The target was tropinone reductase: MTQQRWRLDGQTALITGASAGIGLAIAHELAGLGADLMIVGRDLDMLESARDELLDVYPQHQVHALAADVSDDEDRRQILDWVEDHADGLHILVNNAGGNITKPATEYSEDEWRGIFETNLFSAFELSRYAHPLLARHASSAIVNVGSVSGLTHVRSGVVYGMTKAAMHQMTRNLAVEWAEDGIRVNAVAPWYIRTRRTSGPLSDTDYYEEVIGRTPMRRIGEPEEVASAVGFLCLPASSYVTGECIAVDGGFLRYGF

The starting binder was a nanobody (VHH): QVQLQESGGGSVQAGGSLRLSCVASGSVDKIRWMDWYRQAPGKQRELVAGIGRYGAKAYGDFVKGRFTISRDNAKNTVYLQMDSLKPEDTAVYYCAAITRDSGGKKIIYWGHGTQVTVSS

Folding the sequences together gives this model.
Amino acid sequence: MTQQRWRLDGQTALITGASAGIGLAIAHELAGLGADLMIVGRDLDMLESARDELLDVYPQHQVHALAADVSDDEDRRQILDWVEDHADGLHILVNNAGGNITKPATEYSEDEWRGIFETNLFSAFELSRYAHPLLARHASSAIVNVGSVSGLTHVRSGVVYGMTKAAMHQMTRNLAVEWAEDGIRVNAVAPWYIRTRRTSGPLSDTDYYEEVIGRTPMRRIGEPEEVASAVGFLCLPASSYVTGECIAVDGGFLRYGF
Amino acid sequence: QVQLQESGGGSVQAGGSLRLSCVASGSVDKIRWMDWYRQAPGKQRELVAGIGRYGAKAYGDFVKGRFTISRDNAKNTVYLQMDSLKPEDTAVYYCAAITRDSGGKKIIYWGHGTQVTVSS
């Protein structure tokens, strides 16, 4: 009874942006808790490598991979068609795919800033809408949106990224209330700086690194598995009364004022 | 109704290549996925690759980058390019079309299969 509340046995999770970084760590976390996986990423070679890694560790689980671009409306529809047609149900959706271009507000081209919205926000909203009939078939199911501290306060990631993450946090609250009677919980995580390939370049700048950890009470960069643990909790039966919430995974960053 | 015809099977030595084709006819506008499955003697049928109506692609775990699925919409034909073939790839390969009826029930149409034999 208590031990089963901390397991995902018999559940299937769809994870976007799952080929590397935080998304791959989430895939490892959910599979380790007992879930079968449907993973999505744009880069086929990276996605196949991620699936092979997962199957090496979890050979008794199903790990299905689909190469698709969440910023493309037709691909978003095909992701859910694929899940419906090839999986034994859908219990968990993790909206983790994201991207950014950092520029001053006046320097974005229209294609650049619209593309960030398509990848970060519209994909999460449309996939959640398309997934709703599949998620609602179960007594309980979960959506976790991977947001950012950028959606909660200013950081140097640029205004468009911040707007998409702020909207994602508000979408989390709205859908949590609207879909509660359908048995669907909707929550978010808000990471600060996490060690990934995308952050390795900026973090190699010693001065910038010192600024980042200087603003971080724990005085270190977070690891992908530390975000994944919070996502895993929000997917578990153990969190069955948690909906509409956001867990900051930030080493105290958001709580450190002057 | 959907009819499927596979072709391109045959015998090849390990390390070789084959290209399978599957032509779909009938109610092709209702097809959500065109898949390739394979079945070796005494084994369960398993997904090799699939392609959606808008081009999204899925691959089975044993493929490991060796196979590529593609489609020619003008010919209603799906291709499976198989490279770096191994003896364990020996199987009958089946084309499948996944559709749904008006009530949402999944209906799978199967081709007759084409034999692929990979010798050491």

The site was an acidic, largely helical surface. The target's Asp81, Glu84 and Asp85 clustered beside a patch formed by Leu66, Trp82 and His86, with Gln78, a strand edge at Ala67, and Leu44 and Arg51 farther along. The nanobody met the acidic end with CDR1 and CDR3 and laid CDR2 along the strand. Numbering is sequential along each chain, not by an antibody scheme. Every verdict on binding came from a predicted interface, so structures and outcomes alike were computed rather than measured.

The starting nanobody served as the working design, the best so far, on which substitutions were tried. The first design put asparagine in place of Arg32 and tyrosine in place of Trp33. Arg32 had formed salt bridges with the target's Asp81, Glu84 and Asp85, while Trp33 lay against Leu66, Trp82, Asp85 and His86. When the pair was applied, predicted binding went down sharply. No reliable bound arrangement emerged, perhaps because charge pairing and aromatic surface were reduced together.

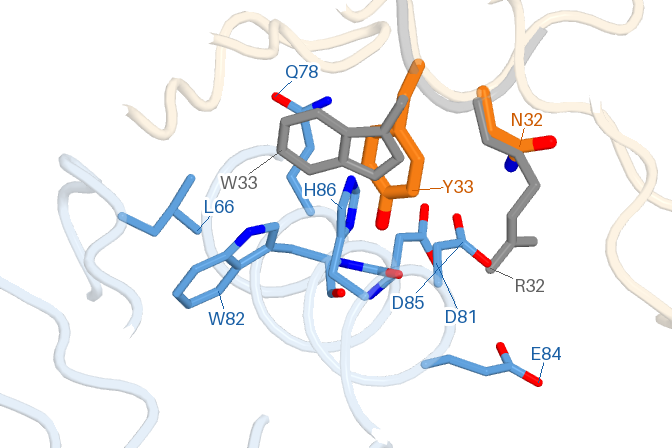
Asn32 and Tyr33 are overlaid on the working design's pose near the target's Asp81, Trp82 and Asp85, with old side chains gray, new ones orange and target residues blue. The close-ups each come from a single predicted structure, whose polar contacts are dashed; the text goes by what most predictions agree on, which may be fewer bonds.

Next came glutamate in place of Ala56 and valine in place of Ile98. Ala56 had touched the target's Leu66 and Gln78, hydrogen-bonding to the latter through its backbone, and Ile98 had rested on Asp85. The variant's predicted affinity sank far below the working design's. Its placement was uncertain, but an added carboxylate would plausibly be repelled by this acidic surface.

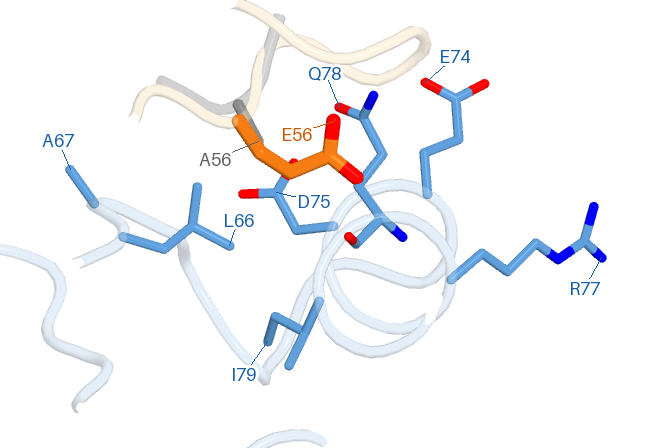
Glu56 is overlaid on the earlier pose near the target's Leu66, Asp75 and Gln78.

The third design had lysine in place of Gly52, which had only grazed the target's Gln78, and leucine in place of Ala56, beside the target's Leu66 and Gln78. By the model's reckoning, it was a much weaker binder. It could not be placed with confidence; two long side chains may have crowded a close-fitting loop.

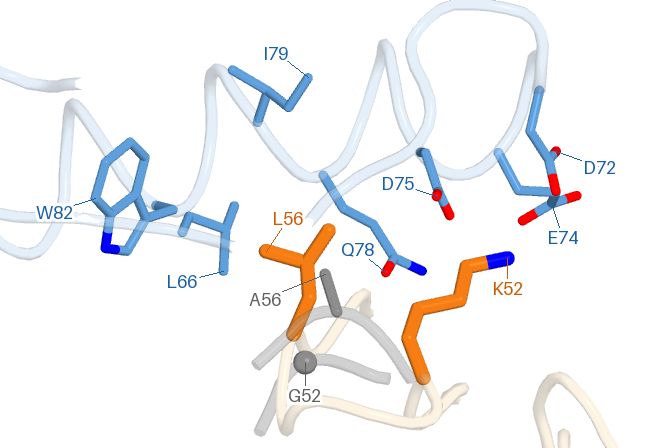
Lys52 and Leu56 are shown with the target's Leu66, Asp75 and Gln78.

Another design put isoleucine in place of Arg32, the partner of the acidic cluster, and arginine in place of Tyr59, which had contacted the target's Leu44 and made a backbone hydrogen bond to Arg51. The computed result was far weaker binding. The new contacts were unresolved, though isoleucine could not have kept the salt bridges.

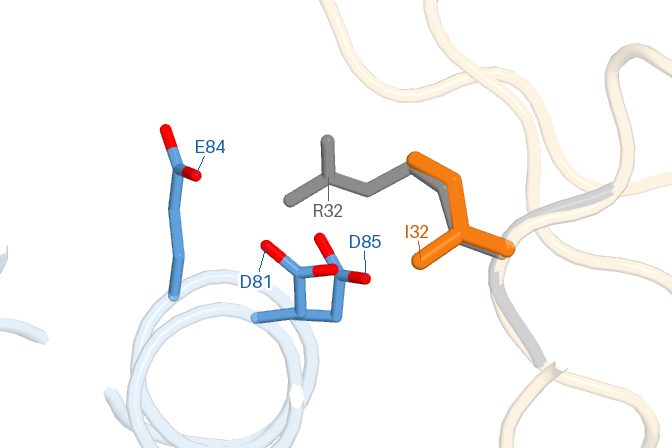
Ile32 is superimposed on the earlier pose by the target's Asp81, Glu84 and Asp85.

The fifth design carried arginine in place of Trp33, which had covered the target's Leu66 and Trp82, and leucine in place of Gly55, which had brushed the target's Gln78. With these, the binder was predicted to hold the target much less firmly. No dependable complex formed in the model. Even near acidic residues, a positive charge may have been a poor exchange for a broad ring.

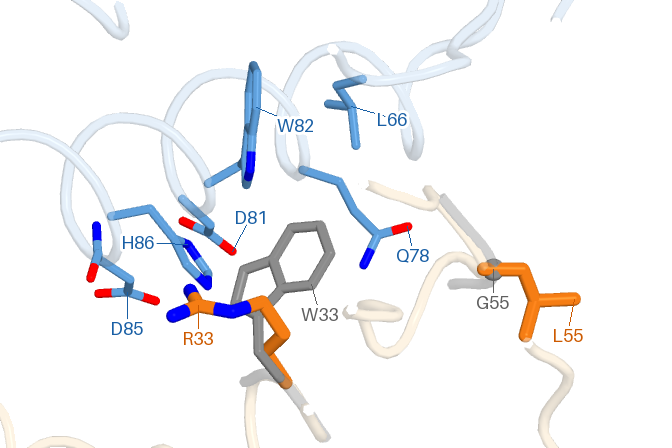
Arg33 and Leu55 are laid onto the earlier pose near the target's Leu66, Gln78 and Trp82.

Glutamate in place of Gly52, at the fringe of the target's Gln78, was paired with glycine in place of Ala58, whose methyl group had met the target's Trp82. Grafting these onto the working design greatly loosened its modelled grip. The pose was unreliable, leaving charge repulsion and lost nonpolar contact as possible causes.

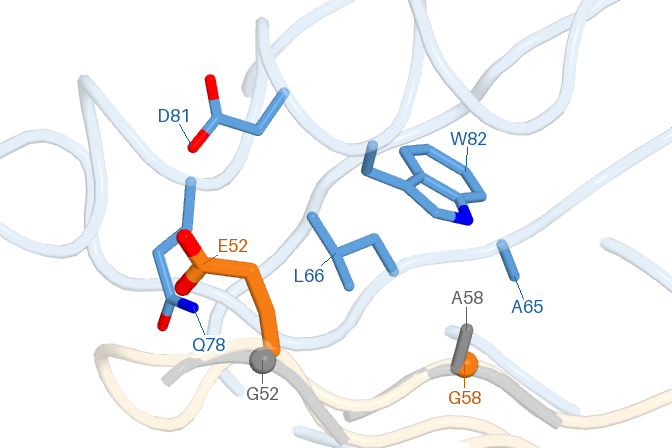
Glu52 and Gly58 are overlaid on the earlier pose near the target's Gln78, Asp81 and Trp82.

The seventh design put phenylalanine in place of Arg32 and valine in place of Arg100. Both arginines had engaged the target's acidic cluster, Arg100 through a salt bridge to Asp85 and a hydrogen bond to the backbone of Glu84. Once both were replaced, predicted binding fell steeply. No convincing pose remained, probably because neither nonpolar side chain could compensate the target's charges.

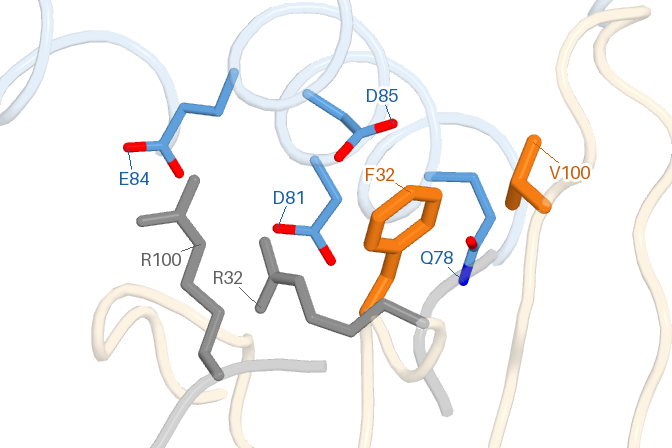
Phe32 and Val100 are shown with the target's Asp81, Glu84 and Asp85.

Then came tryptophan in place of Lys57, whose backbone had paired with that of the target's Ala67, and tyrosine in place of Arg100, the partner of the target's Glu84 and Asp85. Expected affinity dropped far below the working design's. The geometry was uncertain, and although a lost salt bridge offered an explanation, the bulky tryptophan could also have contributed.

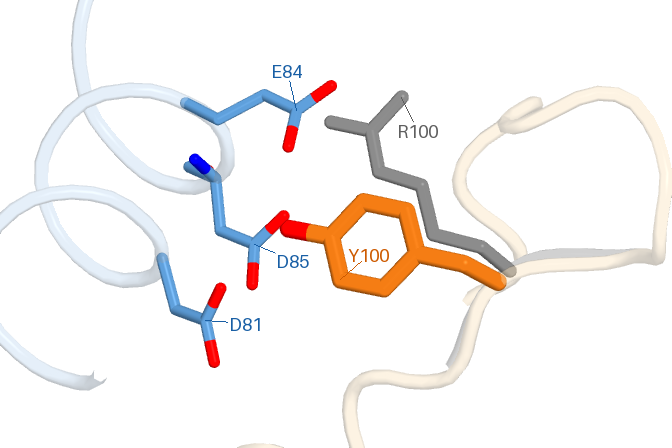
Tyr100 is superimposed on the earlier pose beside the target's Glu84 and Asp85.

The ninth design had lysine in place of Arg32, at the acidic cluster, and isoleucine in place of Trp33, over the target's Leu66 and Trp82. The model rated it a far weaker binder and gave it no trustworthy placement. Keeping a positive charge and a hydrophobic neighbour was apparently insufficient, suggesting that shape mattered at one or both positions.

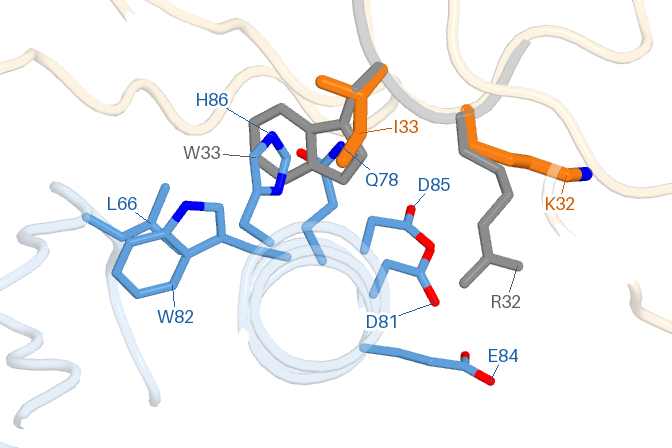
Lys32 and Ile33 are laid onto the earlier pose near the target's Asp81, Trp82 and Asp85.

Valine in place of the salt-bridging Arg32 was combined with phenylalanine in place of Tyr54, which had leaned on the target's Glu74 and Gln78. The computation returned much weaker binding, with no settled pose. Losing arginine's charge seemed a likelier cause than losing tyrosine's hydroxyl, though the two were not separated. The starting nanobody remained the working design.

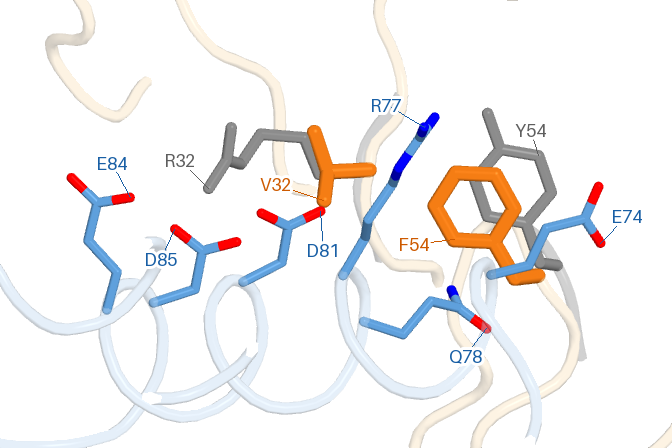
Val32 and Phe54 are overlaid on the earlier pose near the target's Glu74, Gln78 and Asp81.

The eleventh design put alanine in place of Tyr54 and threonine in place of Lys57. The old residues had made backbone hydrogen bonds to the target's Gln78 and Ala67, respectively. With this pair, the binder was predicted to hold the target far more firmly, and it became the working design. Both hydrogen bonds survived, and Ala54 still touched the target's Glu74 and Gln78. The binder's Trp33 gained contacts with Gln78 and Asp81, while its Ala56 lost contact with Leu66. Smaller side chains may have let the loops settle better, but neither substitution could be credited alone.

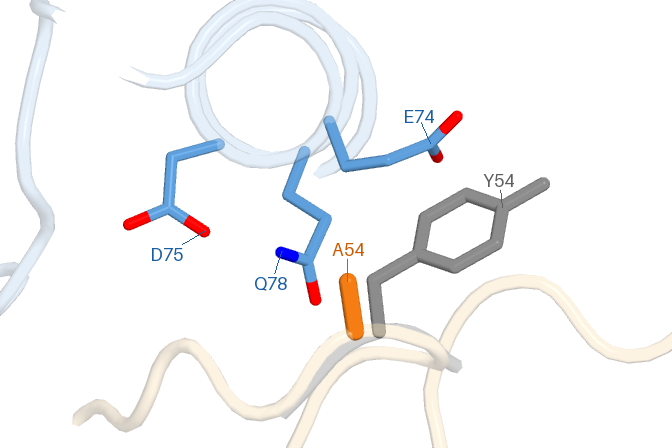
Ala54 is shown with the target's Glu74, Asp75 and Gln78.

On that background came isoleucine in place of Ala56, which had bonded to the target's Gln78, and threonine in place of Ile98, which had touched the target's Asp85 and His86. Adding these loosened the predicted grip severely, and they were dropped. Ile56 reached the target's Ala68, Asp75, Gln78 and Ile79 but lost its backbone hydrogen bond, and Thr98 kept only Asp85. The binder's Trp33 also lost Leu66 and Gln78. Bulk at position 56 may have bought local contacts by disturbing the wider fit.

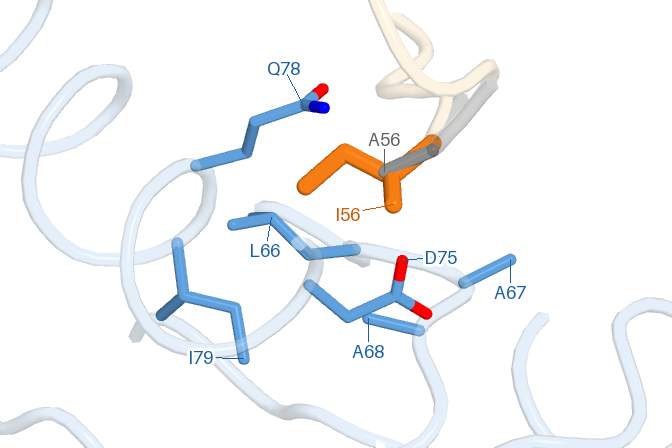
Ile56 is shown among the target's Ala68, Asp75, Gln78 and Ile79.

The thirteenth design had tyrosine in place of Thr57, the backbone partner of the target's Ala67, and phenylalanine in place of Ala58, which had touched the target's Trp82. When these were applied, predicted binding went up, and this became the working design. Tyr57 kept the backbone bond and lay against the target's Leu44 and Ala67, while Phe58 spanned Leu66, Trp82 and His86. The binder's Trp33 gained a hydrogen bond to Asp85, and its Ala56 regained Leu66. Together, the rings probably buried nonpolar surface that the shorter side chains had left uncovered.

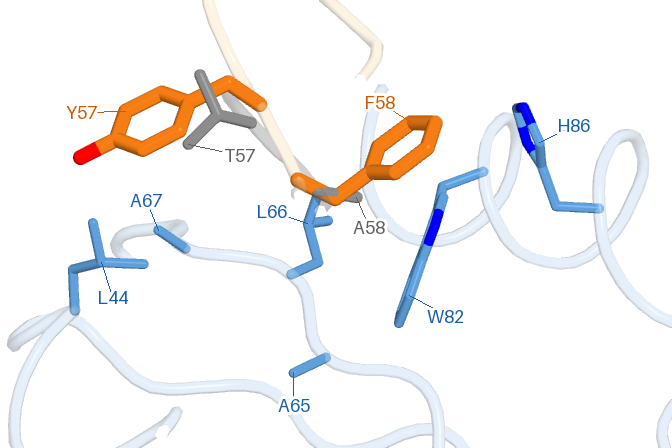
Tyr57 and Phe58 are shown with the target's Leu44, Leu66, Ala67, Trp82 and His86.

Lysine in place of Arg32, still bridging all three clustered carboxylates, was next paired with methionine in place of Tyr59, which had met the target's Leu44 and Arg51. Modelled affinity fell far below the working design's. Lys32 only skimmed the target's Asp81, and Met59 made marginal contact with Glu48, Arg51 and Ala65. The binder's Asp61 gained a salt bridge to Arg51, but its Trp33 lost the hydrogen bond to Asp85. Lysine's single amino group was likely unable to span several partners as arginine's guanidinium had, and removing the ring at 59 may have added to the cost.

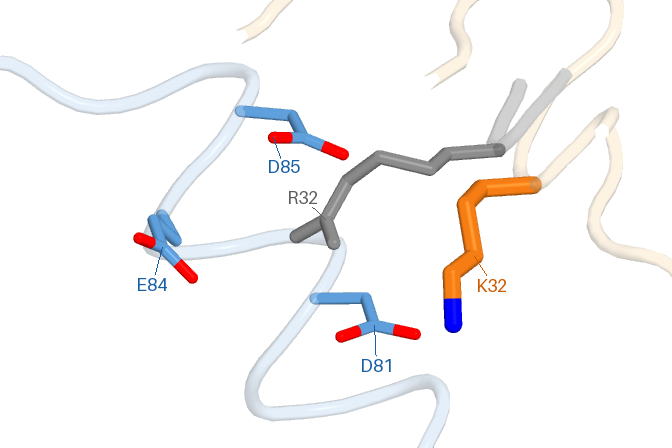
Lys32 is shown with the target's Asp81, Glu84 and Asp85.

The fifteenth design put glutamate in place of Asp35, which had hydrogen-bonded to the target's His86, and asparagine in place of Arg100, by then salt-bridged to the target's Glu84 and Asp85. In the model's estimate, it was a weaker binder than the working design. Glu35 retained its hydrogen bond, but Asn100 scarcely reached Asp85, and the binder's Ala56 lost its bond to Gln78. The missing salt bridges were the most plausible cause.

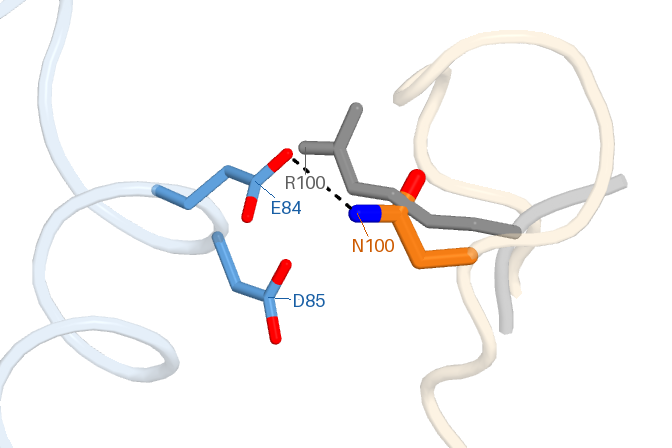
Asn100 is shown with the target's Glu84 and Asp85.

Another design carried leucine in place of Gly52, which had lightly touched the target's Gln78, and lysine in place of Arg100, opposite the target's Glu84 and Asp85. Computed binding was far weaker, and no credible pose emerged. Since the charge was preserved, crowding at position 52 was a reasonable suspect, although lysine may also have been a poor stand-in for arginine.

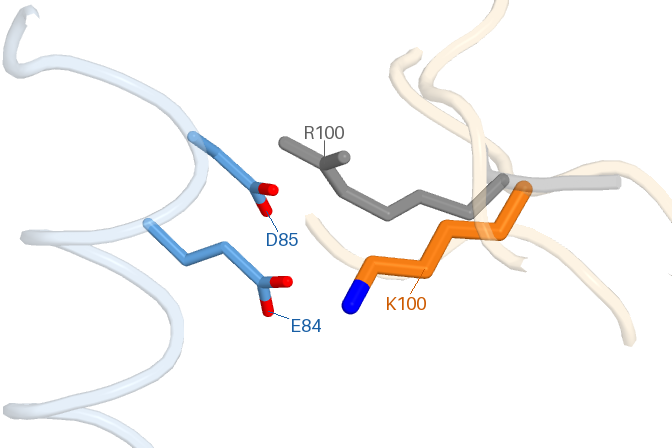
Lys100 is overlaid on the working design's pose beside the target's Glu84 and Asp85.

The seventeenth design had tryptophan in place of Tyr59, which had engaged the target's Leu44 and Arg51, and arginine in place of Lys106, which had hydrogen-bonded to the backbone of the target's Asp85. With these, the binder was expected to hold the target less firmly, and neither was kept. Arg106 preserved its bond. Trp59 touched the target's Leu44, Leu47, Glu48 and Ala65 but no longer bonded to Arg51, which paired instead with the binder's Gly60 and Asp61. The binder's Gly55 lost a hydrogen bond to Gln78, and its Asp61 lost contact with Leu55. These mixed changes did not clearly explain the decline.

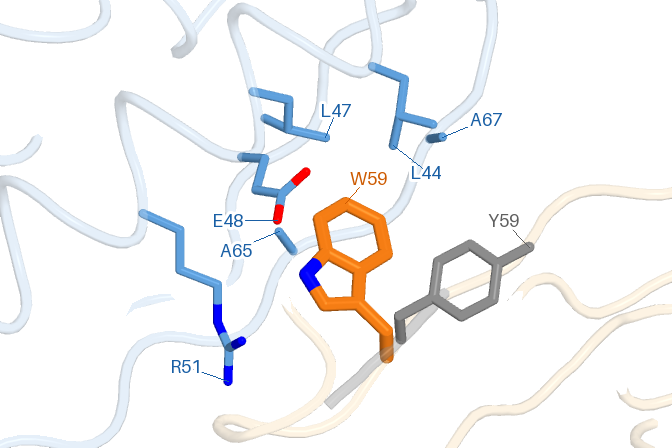
Trp59 is shown among the target's Leu44, Leu47, Glu48, Arg51 and Ala65.

The best design overall was the thirteenth, carrying Ala54, Tyr57 and Phe58, and it was predicted to bind far better than the start: QVQLQESGGGSVQAGGSLRLSCVASGSVDKIRWMDWYRQAPGKQRELVAGIGRAGAYFYGDFVKGRFTISRDNAKNTVYLQMDSLKPEDTAVYYCAAITRDSGGKKIIYWGHGTQVTVSS

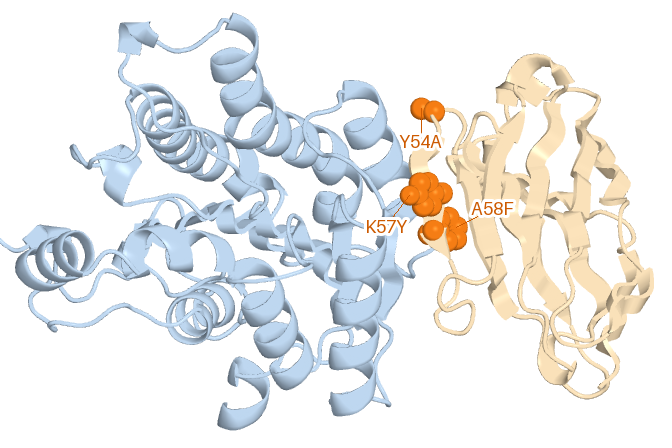
The whole final complex is shown with the target pale blue, the binder pale orange and the side chains that differ from the start as orange spheres.

The predictions favored a binder that met the target's Asp81, Glu84 and Asp85 with arginines at positions 32 and 100, and covered the target's Leu66, Trp82 and His86 with tryptophan at 33 and phenylalanine at 58. The binder's Asp35, Ile98 and Lys106 supported that end of the interface. In CDR2 they favored small residues near the target's Gln78, namely glycine at 52 and 55 and alanine at 54 and 56, with backbone hydrogen bonds from 54 through 56. Tyrosines at 57 and 59 then reached the target's Leu44 while their backbones bonded to Ala67 and Arg51.

Because substitutions always came in pairs, these preferences for single positions remained inferences. Still, the predictions disfavored every design that replaced the binder's Arg32 or Arg100, even with lysine, exchanged its Trp33 or Tyr59, or enlarged position 52, 55 or 56. They favored added bulk where it covered the target's nonpolar surface and left the backbone hydrogen bonds and salt bridges intact.